User: The target is a bacterial Cro/CI family transcriptional regulator, possibly just one domain of it, and the binder is a 92-residue minibinder.

Target: MKNKSDFKEFIGKHYGTQTRMAKELGITAATINGWIKRNPRGILKYAPEIVKDKNVTASQIVWEVMHHERYLQE

Starting design: FSIEELKELIQDASKDQIKVYKKEDPKTAGELKKIKKKAEKASLKELKKILKKLKKIFKKFDKKYGKKYPDANDAVYAQVSDAEDVLEYLEN

Backbone model:
Amino acid sequence: MKNKSDFKEFIGKHYGTQTRMAKELGITAATINGWIKRNPRGILKYAPEIVKDKNVTASQIVWEVMHHERYLQE
Amino acid sequence: FSIEELKELIQDASKDQIKVYKKEDPKTAGELKKIKKKAEKASLKELKKILKKLKKIFKKFDKKYGKKYPDANDAVYAQVSDAEDVLEYLEN
């Protein structure tokens, strides 16, 4: 099986879709896709808003970023 | 998730590609306009076939125009990915 990343699942769990997440954060779906494809650290700029609005911690967001960065490097 | 959200995602993905194809390949823009219109009143089965065709067109877009139009490419990539997730939910 391929090495799976939880980053897209994290988005799905808390927002449903990348497009819905974009609307809630006031950014574009293109920006979120760029996080998924190339630079997951981009989500960190929005971590305070995500923690405020969802039942997640900053540590969970950092974990998702670190795990996805490893996935992208394989 | 709803069938209307799936329609909206397909229509948005078509629209974002049309903006590029109007200048680069008007014939393909025409195909996408037909896809956009067809999705408005499509059944779930029809939307599955439409999404399959849209993905095929986007594969060519990604290859030929993805570097030239990175924002449009990322937007359509996200919209197609979301559409696949919504379709999977609606079929189960």

How does the starting design sit on the target?

Model: Every structure and binding effect described here is a prediction, and none has been measured.

Most contacts come from the binder's fourth helix. Its Asp74 forms salt bridges with the target's Lys37 and Arg38, lies against Ala30 and Asn33, and hydrogen-bonds to Asn33. Binder Tyr77 also rests on Asn33, and binder Ala78 nestles among the target's Gln18, Ala29 and Asn33. Further along, binder Asp82 hydrogen-bonds around the target's Gln18 and Thr19, while binder Ser81 and Asp85 both engage target Lys8.

Near the binder's N-terminus, Phe1 covers the target's Gly16, Thr17 and Arg20. In the first helix, binder Glu5 pairs with target Arg20, and binder Leu9 leans on target Thr19.

Each variant is compared with the template, the best design so far, which begins as this one.

User: What does p.Ala78Glu do?

Model: By the model, it makes the design far less likely to bind. The binder's alanine fits against the target's Gln18, Ala29 and Asn33, whereas the glutamate variant cannot be placed reliably. A long, charged side chain probably lacks room there and would be costly to shield from water.

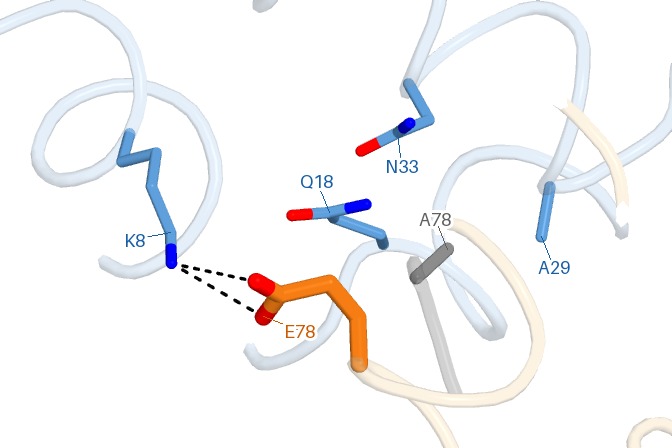
The p.Ala78Glu edit near target Lys8, Gln18, Ala29 and Asn33, with the old side chain gray, the new one orange and the target's residues blue. Each close-up shows one of several predicted models, with close polar atoms joined by dashes; only those that persist from model to model count as bonds in the text.

User: What about p.Gln79Ile + p.Asp85Glu?

Model: This variant is predicted to be less likely to bind. Both edits lie in the fourth helix. Binder Gln79 has no consistent target contact, and isoleucine only grazes target Thr19. Binder Asp85 forms a salt bridge with target Lys8, but the longer glutamate just brushes Lys8 and Gly16. Keeping a charge does not guarantee keeping its geometry. The lost bridge may be the cost, though the edits cannot be separated.

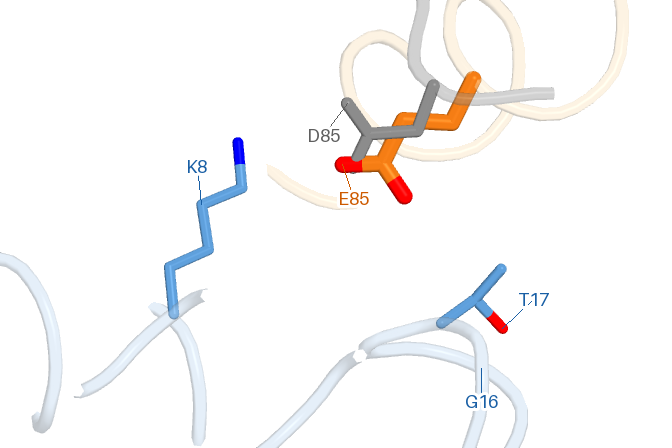
The p.Asp85Glu edit beside target Lys8, Gly16 and Thr17.

User: How does p.Ser81Asp fare?

Model: The model finds it more likely to bind, and it becomes the template. The binder's serine offers target Lys8 a hydrogen bond. Aspartate makes a salt bridge with that lysine and adds a hydrogen bond to target Gln18. A short acid seems well suited to lying between a positive charge and an amide donor, and the gain comes even though binder Asp74 loses its hydrogen bond and close fit with target Asn33.

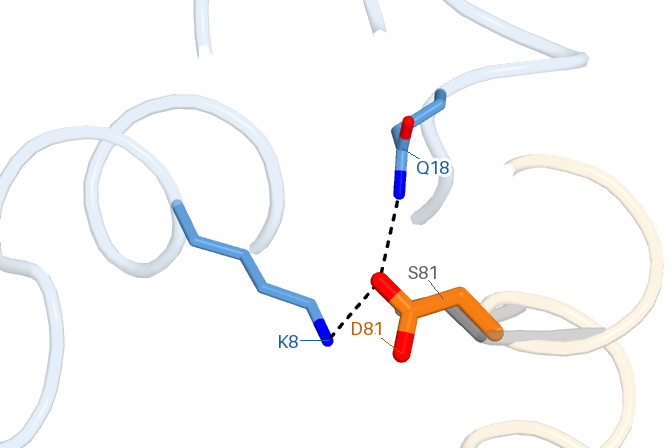
The p.Ser81Asp edit with target Lys8 and Gln18.

User: And p.Ala75Val, on that template?

Model: Binding becomes much less likely, according to the model. Binder Ala75, in the fourth helix, hardly reaches target Ala30, while valine sits against it. That added contact does not explain the loss. Valine's branched side chain suits helices less well than alanine and might crowd the interface, but both ideas are conjecture.

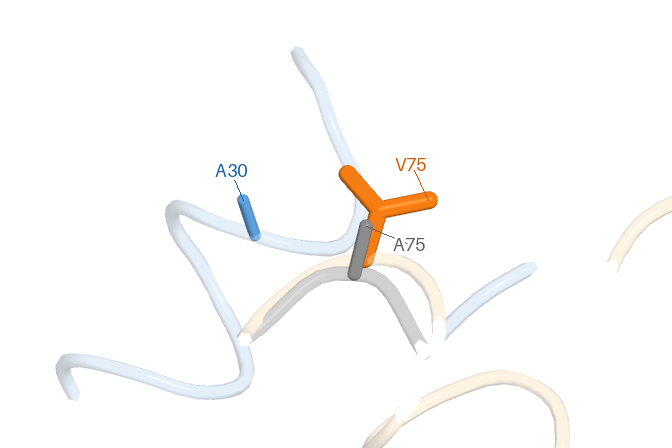
The p.Ala75Val edit next to target Ala30.

User: What happens with p.Ala78Asp?

Model: It is far less likely to bind, by the model. The alanine's fit with target Gln18, Ala29 and Asn33 gives way to an uncertain binding arrangement. Aspartate is shorter than glutamate, but it still appears to bring too much bulk or charge to a spot that accommodates a methyl group.

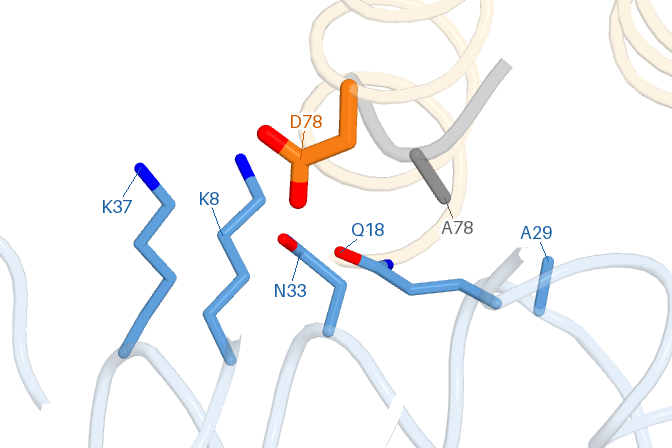
The p.Ala78Asp edit among target Lys8, Gln18, Ala29, Asn33 and Lys37.

User: How about p.Asp81Ala?

Model: The predicted likelihood of binding drops sharply. Binder Asp81 holds target Lys8 by a salt bridge and Gln18 by a hydrogen bond, and alanine only skims them. Binder Asp74 regains its hydrogen bond to target Asn33, which apparently cannot make up for the missing carboxylate.

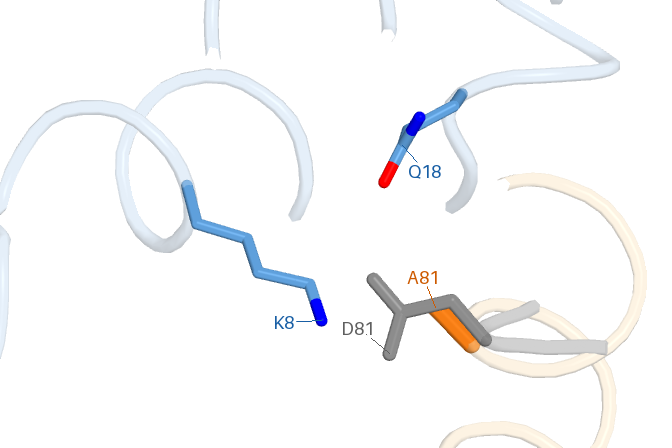
The p.Asp81Ala edit alongside target Lys8 and Gln18.

User: What is the effect of p.Asp82Trp?

Model: The model rates this variant much less likely to bind. Binder Asp82 lies against the target's Thr17 and Gln18, and hydrogen-bonds to the backbone of Gln18 and Thr19 and to Thr19 itself. With tryptophan, no dependable placement emerges. Backbone NH groups near the start of a helix are natural partners for a carboxylate, and a large indole presumably can neither accept those bonds nor fit the space.

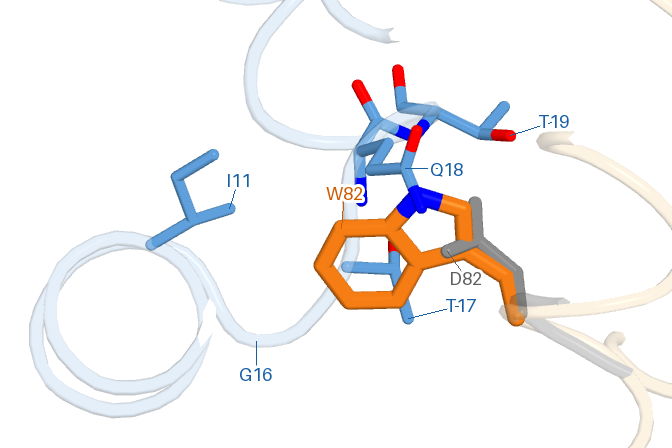
The p.Asp82Trp variant laid onto the earlier design's pose, with target Ile11, Gly16, Thr17, Gln18 and Thr19.

User: What does the model make of p.Asp81Pro?

Model: It judges the variant far less likely to bind. The aspartate's bonds to target Lys8 and Gln18 disappear, leaving proline in faint contact with Lys8. Binder Tyr77 and Ala78 also come away from target Asn33, and a new salt bridge between binder Glu8 and target Lys23 does not rescue the design. Proline may distort the helix, although the alanine variant suggests that losing the acid is damaging enough.

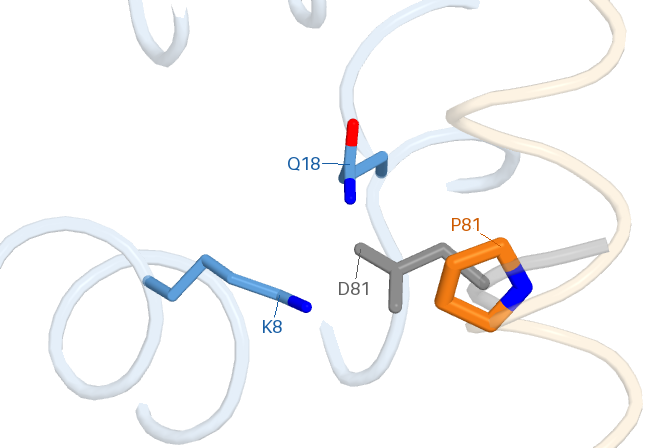
The p.Asp81Pro edit near target Lys8 and Gln18.

User: How does p.Phe1Tyr + p.Glu5Val compare?

Model: This pair leaves the design much less likely to bind in the prediction. In the template, binder Phe1 rests on the target's Gly16, Thr17 and Arg20, and binder Glu5 pairs with Arg20. The variant's position on the target is unresolved. Tyrosine keeps an aromatic ring, while valine cannot form a salt bridge, so the second edit is the more natural suspect, but neither is isolated.

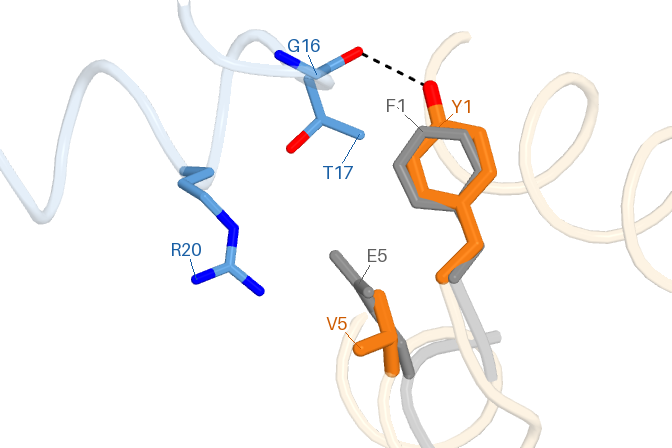
The p.Phe1Tyr + p.Glu5Val edits with target Gly16, Thr17 and Arg20.

User: And p.Phe1His + p.Tyr77Ser?

Model: This one is more likely to bind, by the model, and both edits go into the template. Binder His1 keeps only the contact with target Gly16, giving up phenylalanine's contacts with Thr17 and Arg20. Binder Tyr77 lies against the target's Asn33 and Lys37 in the outgoing template, whereas serine hydrogen-bonds to both. A small hydroxyl side chain may suit these polar partners better than a bulky ring, but the credit belongs to the pair.

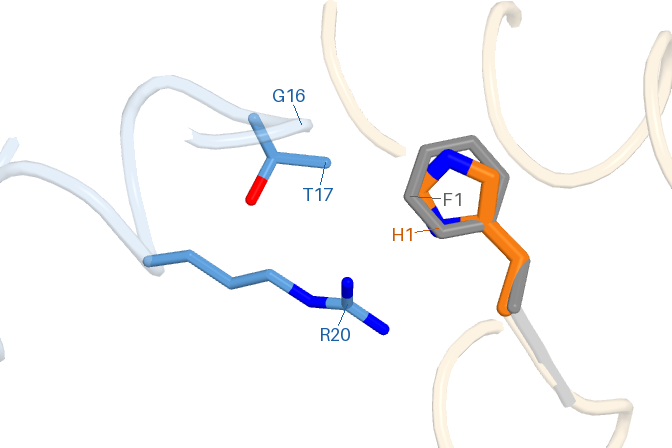
The p.Phe1His edit beside target Gly16, Thr17 and Arg20.

User: With that template, what does p.Ala78Asp do?

Model: Here too the model makes binding far less likely. Binder Ala78 still sits among target Gln18, Ala29 and Asn33, and aspartate again leaves the complex without a trustworthy arrangement. Shrinking the neighbouring binder residue to Ser77 does not seem to make this site any more tolerant.

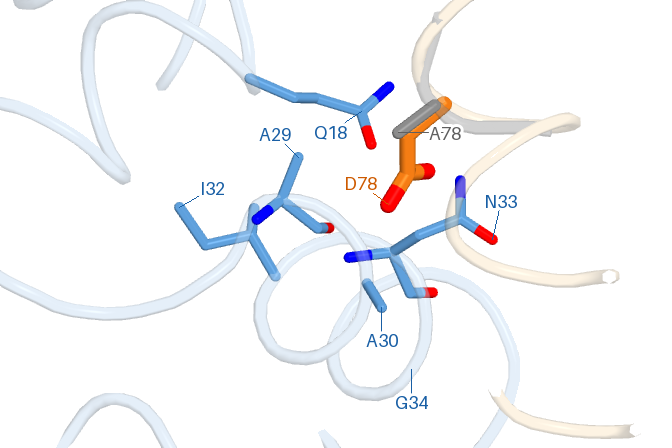
The p.Ala78Asp variant laid onto the earlier design's pose, with target Gln18, Ala29, Ala30, Ile32, Asn33 and Gly34.

User: What about p.Asp81Val?

Model: The variant is much less likely to bind, as modelled. Binder Asp81 lies against target Lys8, forms a salt bridge with it and hydrogen-bonds to target Gln18. Valine is of similar size but makes only glancing contact with them. Alongside alanine and proline, this suggests that the position needs polar chemistry, and that filling the space is not enough.

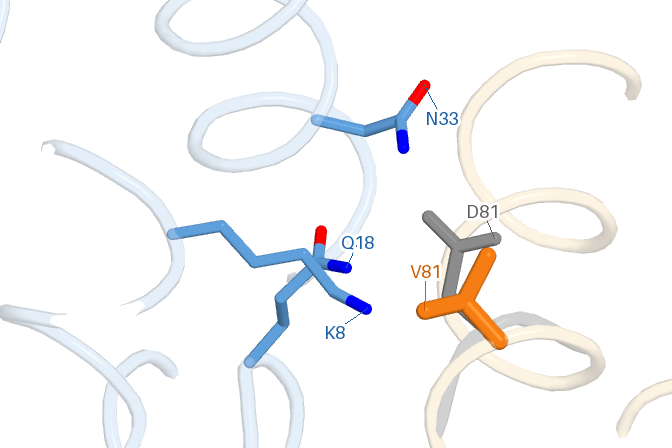
The p.Asp81Val edit with target Lys8, Gln18 and Asn33.

User: How does p.Ala78Tyr turn out?

Model: By the model, it is far less likely to bind. In place of the binder alanine's snug fit with target Gln18, Ala29 and Asn33, there is no convincing docked structure. Tyrosine is uncharged yet also does badly, so limited room is the simplest explanation covering it and both acids.

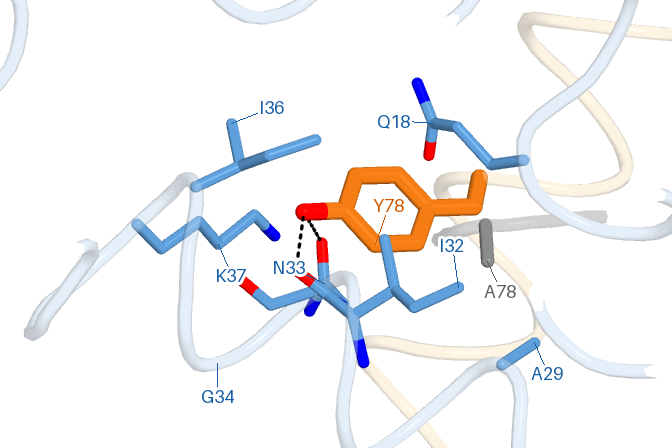
The p.Ala78Tyr edit among target Gln18, Ala29, Ile32, Asn33, Gly34, Ile36 and Lys37.

User: What follows from p.Asp74Ser?

Model: There is a large fall in the predicted likelihood of binding. Serine keeps the binder aspartate's contact with target Ala30 but loses the salt bridges to target Lys37 and Arg38. Two turns along the helix, binder Asp81 also loses its bridge to target Lys8. The charge at position 74 may therefore help seat the whole helix.

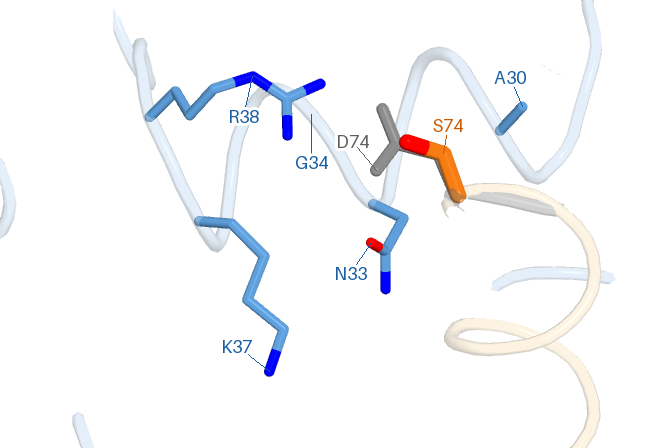
The p.Asp74Ser edit near target Ala30, Asn33, Gly34, Lys37 and Arg38.

User: And p.Glu5Met?

Model: The model considers it much less likely to bind. Binder Glu5 forms a salt bridge with target Arg20, and with methionine the binder's placement becomes uncertain. Methionine has comparable reach but no charge, so the bridge probably matters. This single edit also strengthens the suspicion about valine in the earlier pair.

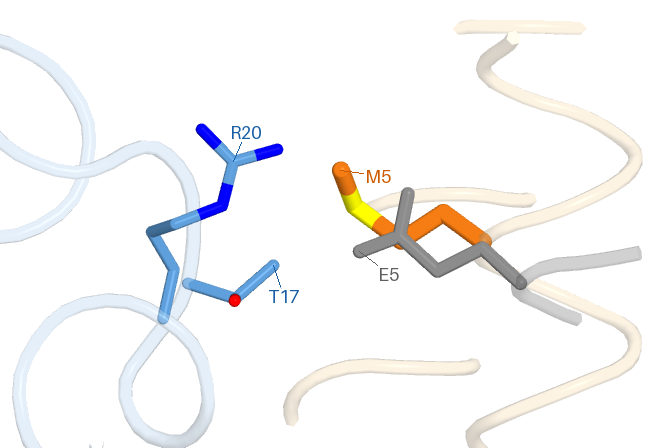
The p.Glu5Met edit beside target Thr17 and Arg20.

User: What does p.Leu9Val + p.Asp74Asn do?

Model: Together they make binding far less likely, by the model. In the template, binder Leu9 only grazes target Thr19, while binder Asp74 touches target Ala30 and bridges to Lys37 and Arg38. The variant has no reliable placement. Asparagine keeps aspartate's shape without its charge, so the result fits the serine variant, though valine could also contribute by disturbing the binder's first helix.

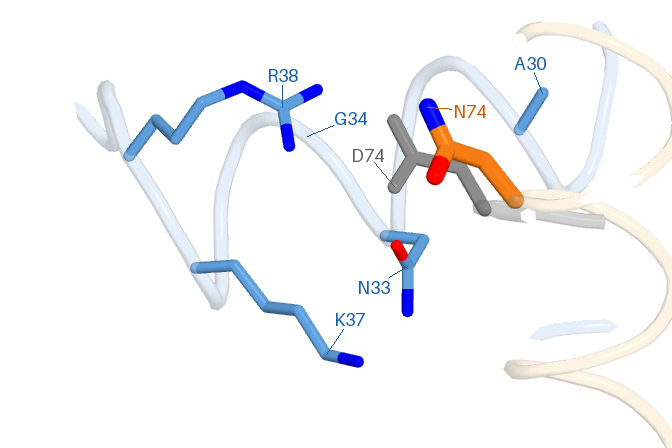
The p.Asp74Asn edit with target Ala30, Asn33, Gly34, Lys37 and Arg38.

User: Which design is best overall?

Model: It is the template carrying p.Phe1His + p.Tyr77Ser + p.Ser81Asp. By the model, it is far more likely to bind than the starting design, and its interface is predicted with confidence.

Final design: HSIEELKELIQDASKDQIKVYKKEDPKTAGELKKIKKKAEKASLKELKKILKKLKKIFKKFDKKYGKKYPDANDAVSAQVDDAEDVLEYLEN

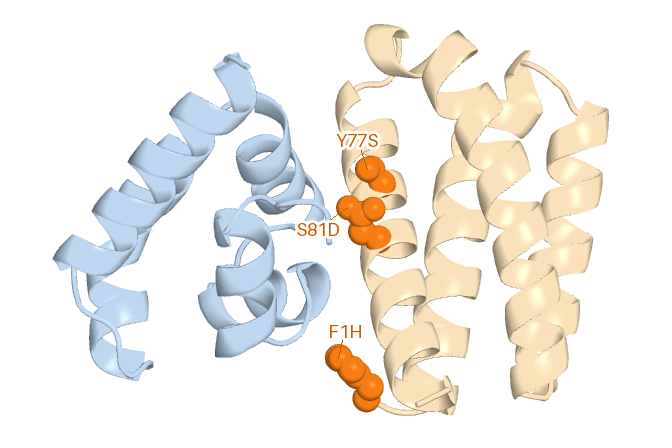
The whole final complex, with the target pale blue, the binder pale orange and the side chains that differ from the start shown as orange spheres.

User: What does this target want from a binder?

Model: The predictions favor well-placed acids around a small central residue. On the binder, Asp74 meets the target's Lys37 and Arg38, Asp81 meets Lys8 and Gln18, and Glu5 meets Arg20. Binder Asp82 hydrogen-bonds to the target's backbone at Gln18 and Thr19, while binder Ala78 fits against Gln18, Ala29 and Asn33. Binder Ser77, bonding to target Asn33 and Lys37, and binder His1, resting on target Gly16, are favored as a pair.

The predictions argue against removing the charge at binder positions 5, 74 and 81, putting bulk at 82, enlarging Ala78 or swapping Ala75 for valine. They also disfavor Ile79 combined with Glu85. On this polar, positively charged surface, they favor matching charges and hydrogen bonds over adding hydrophobic contact.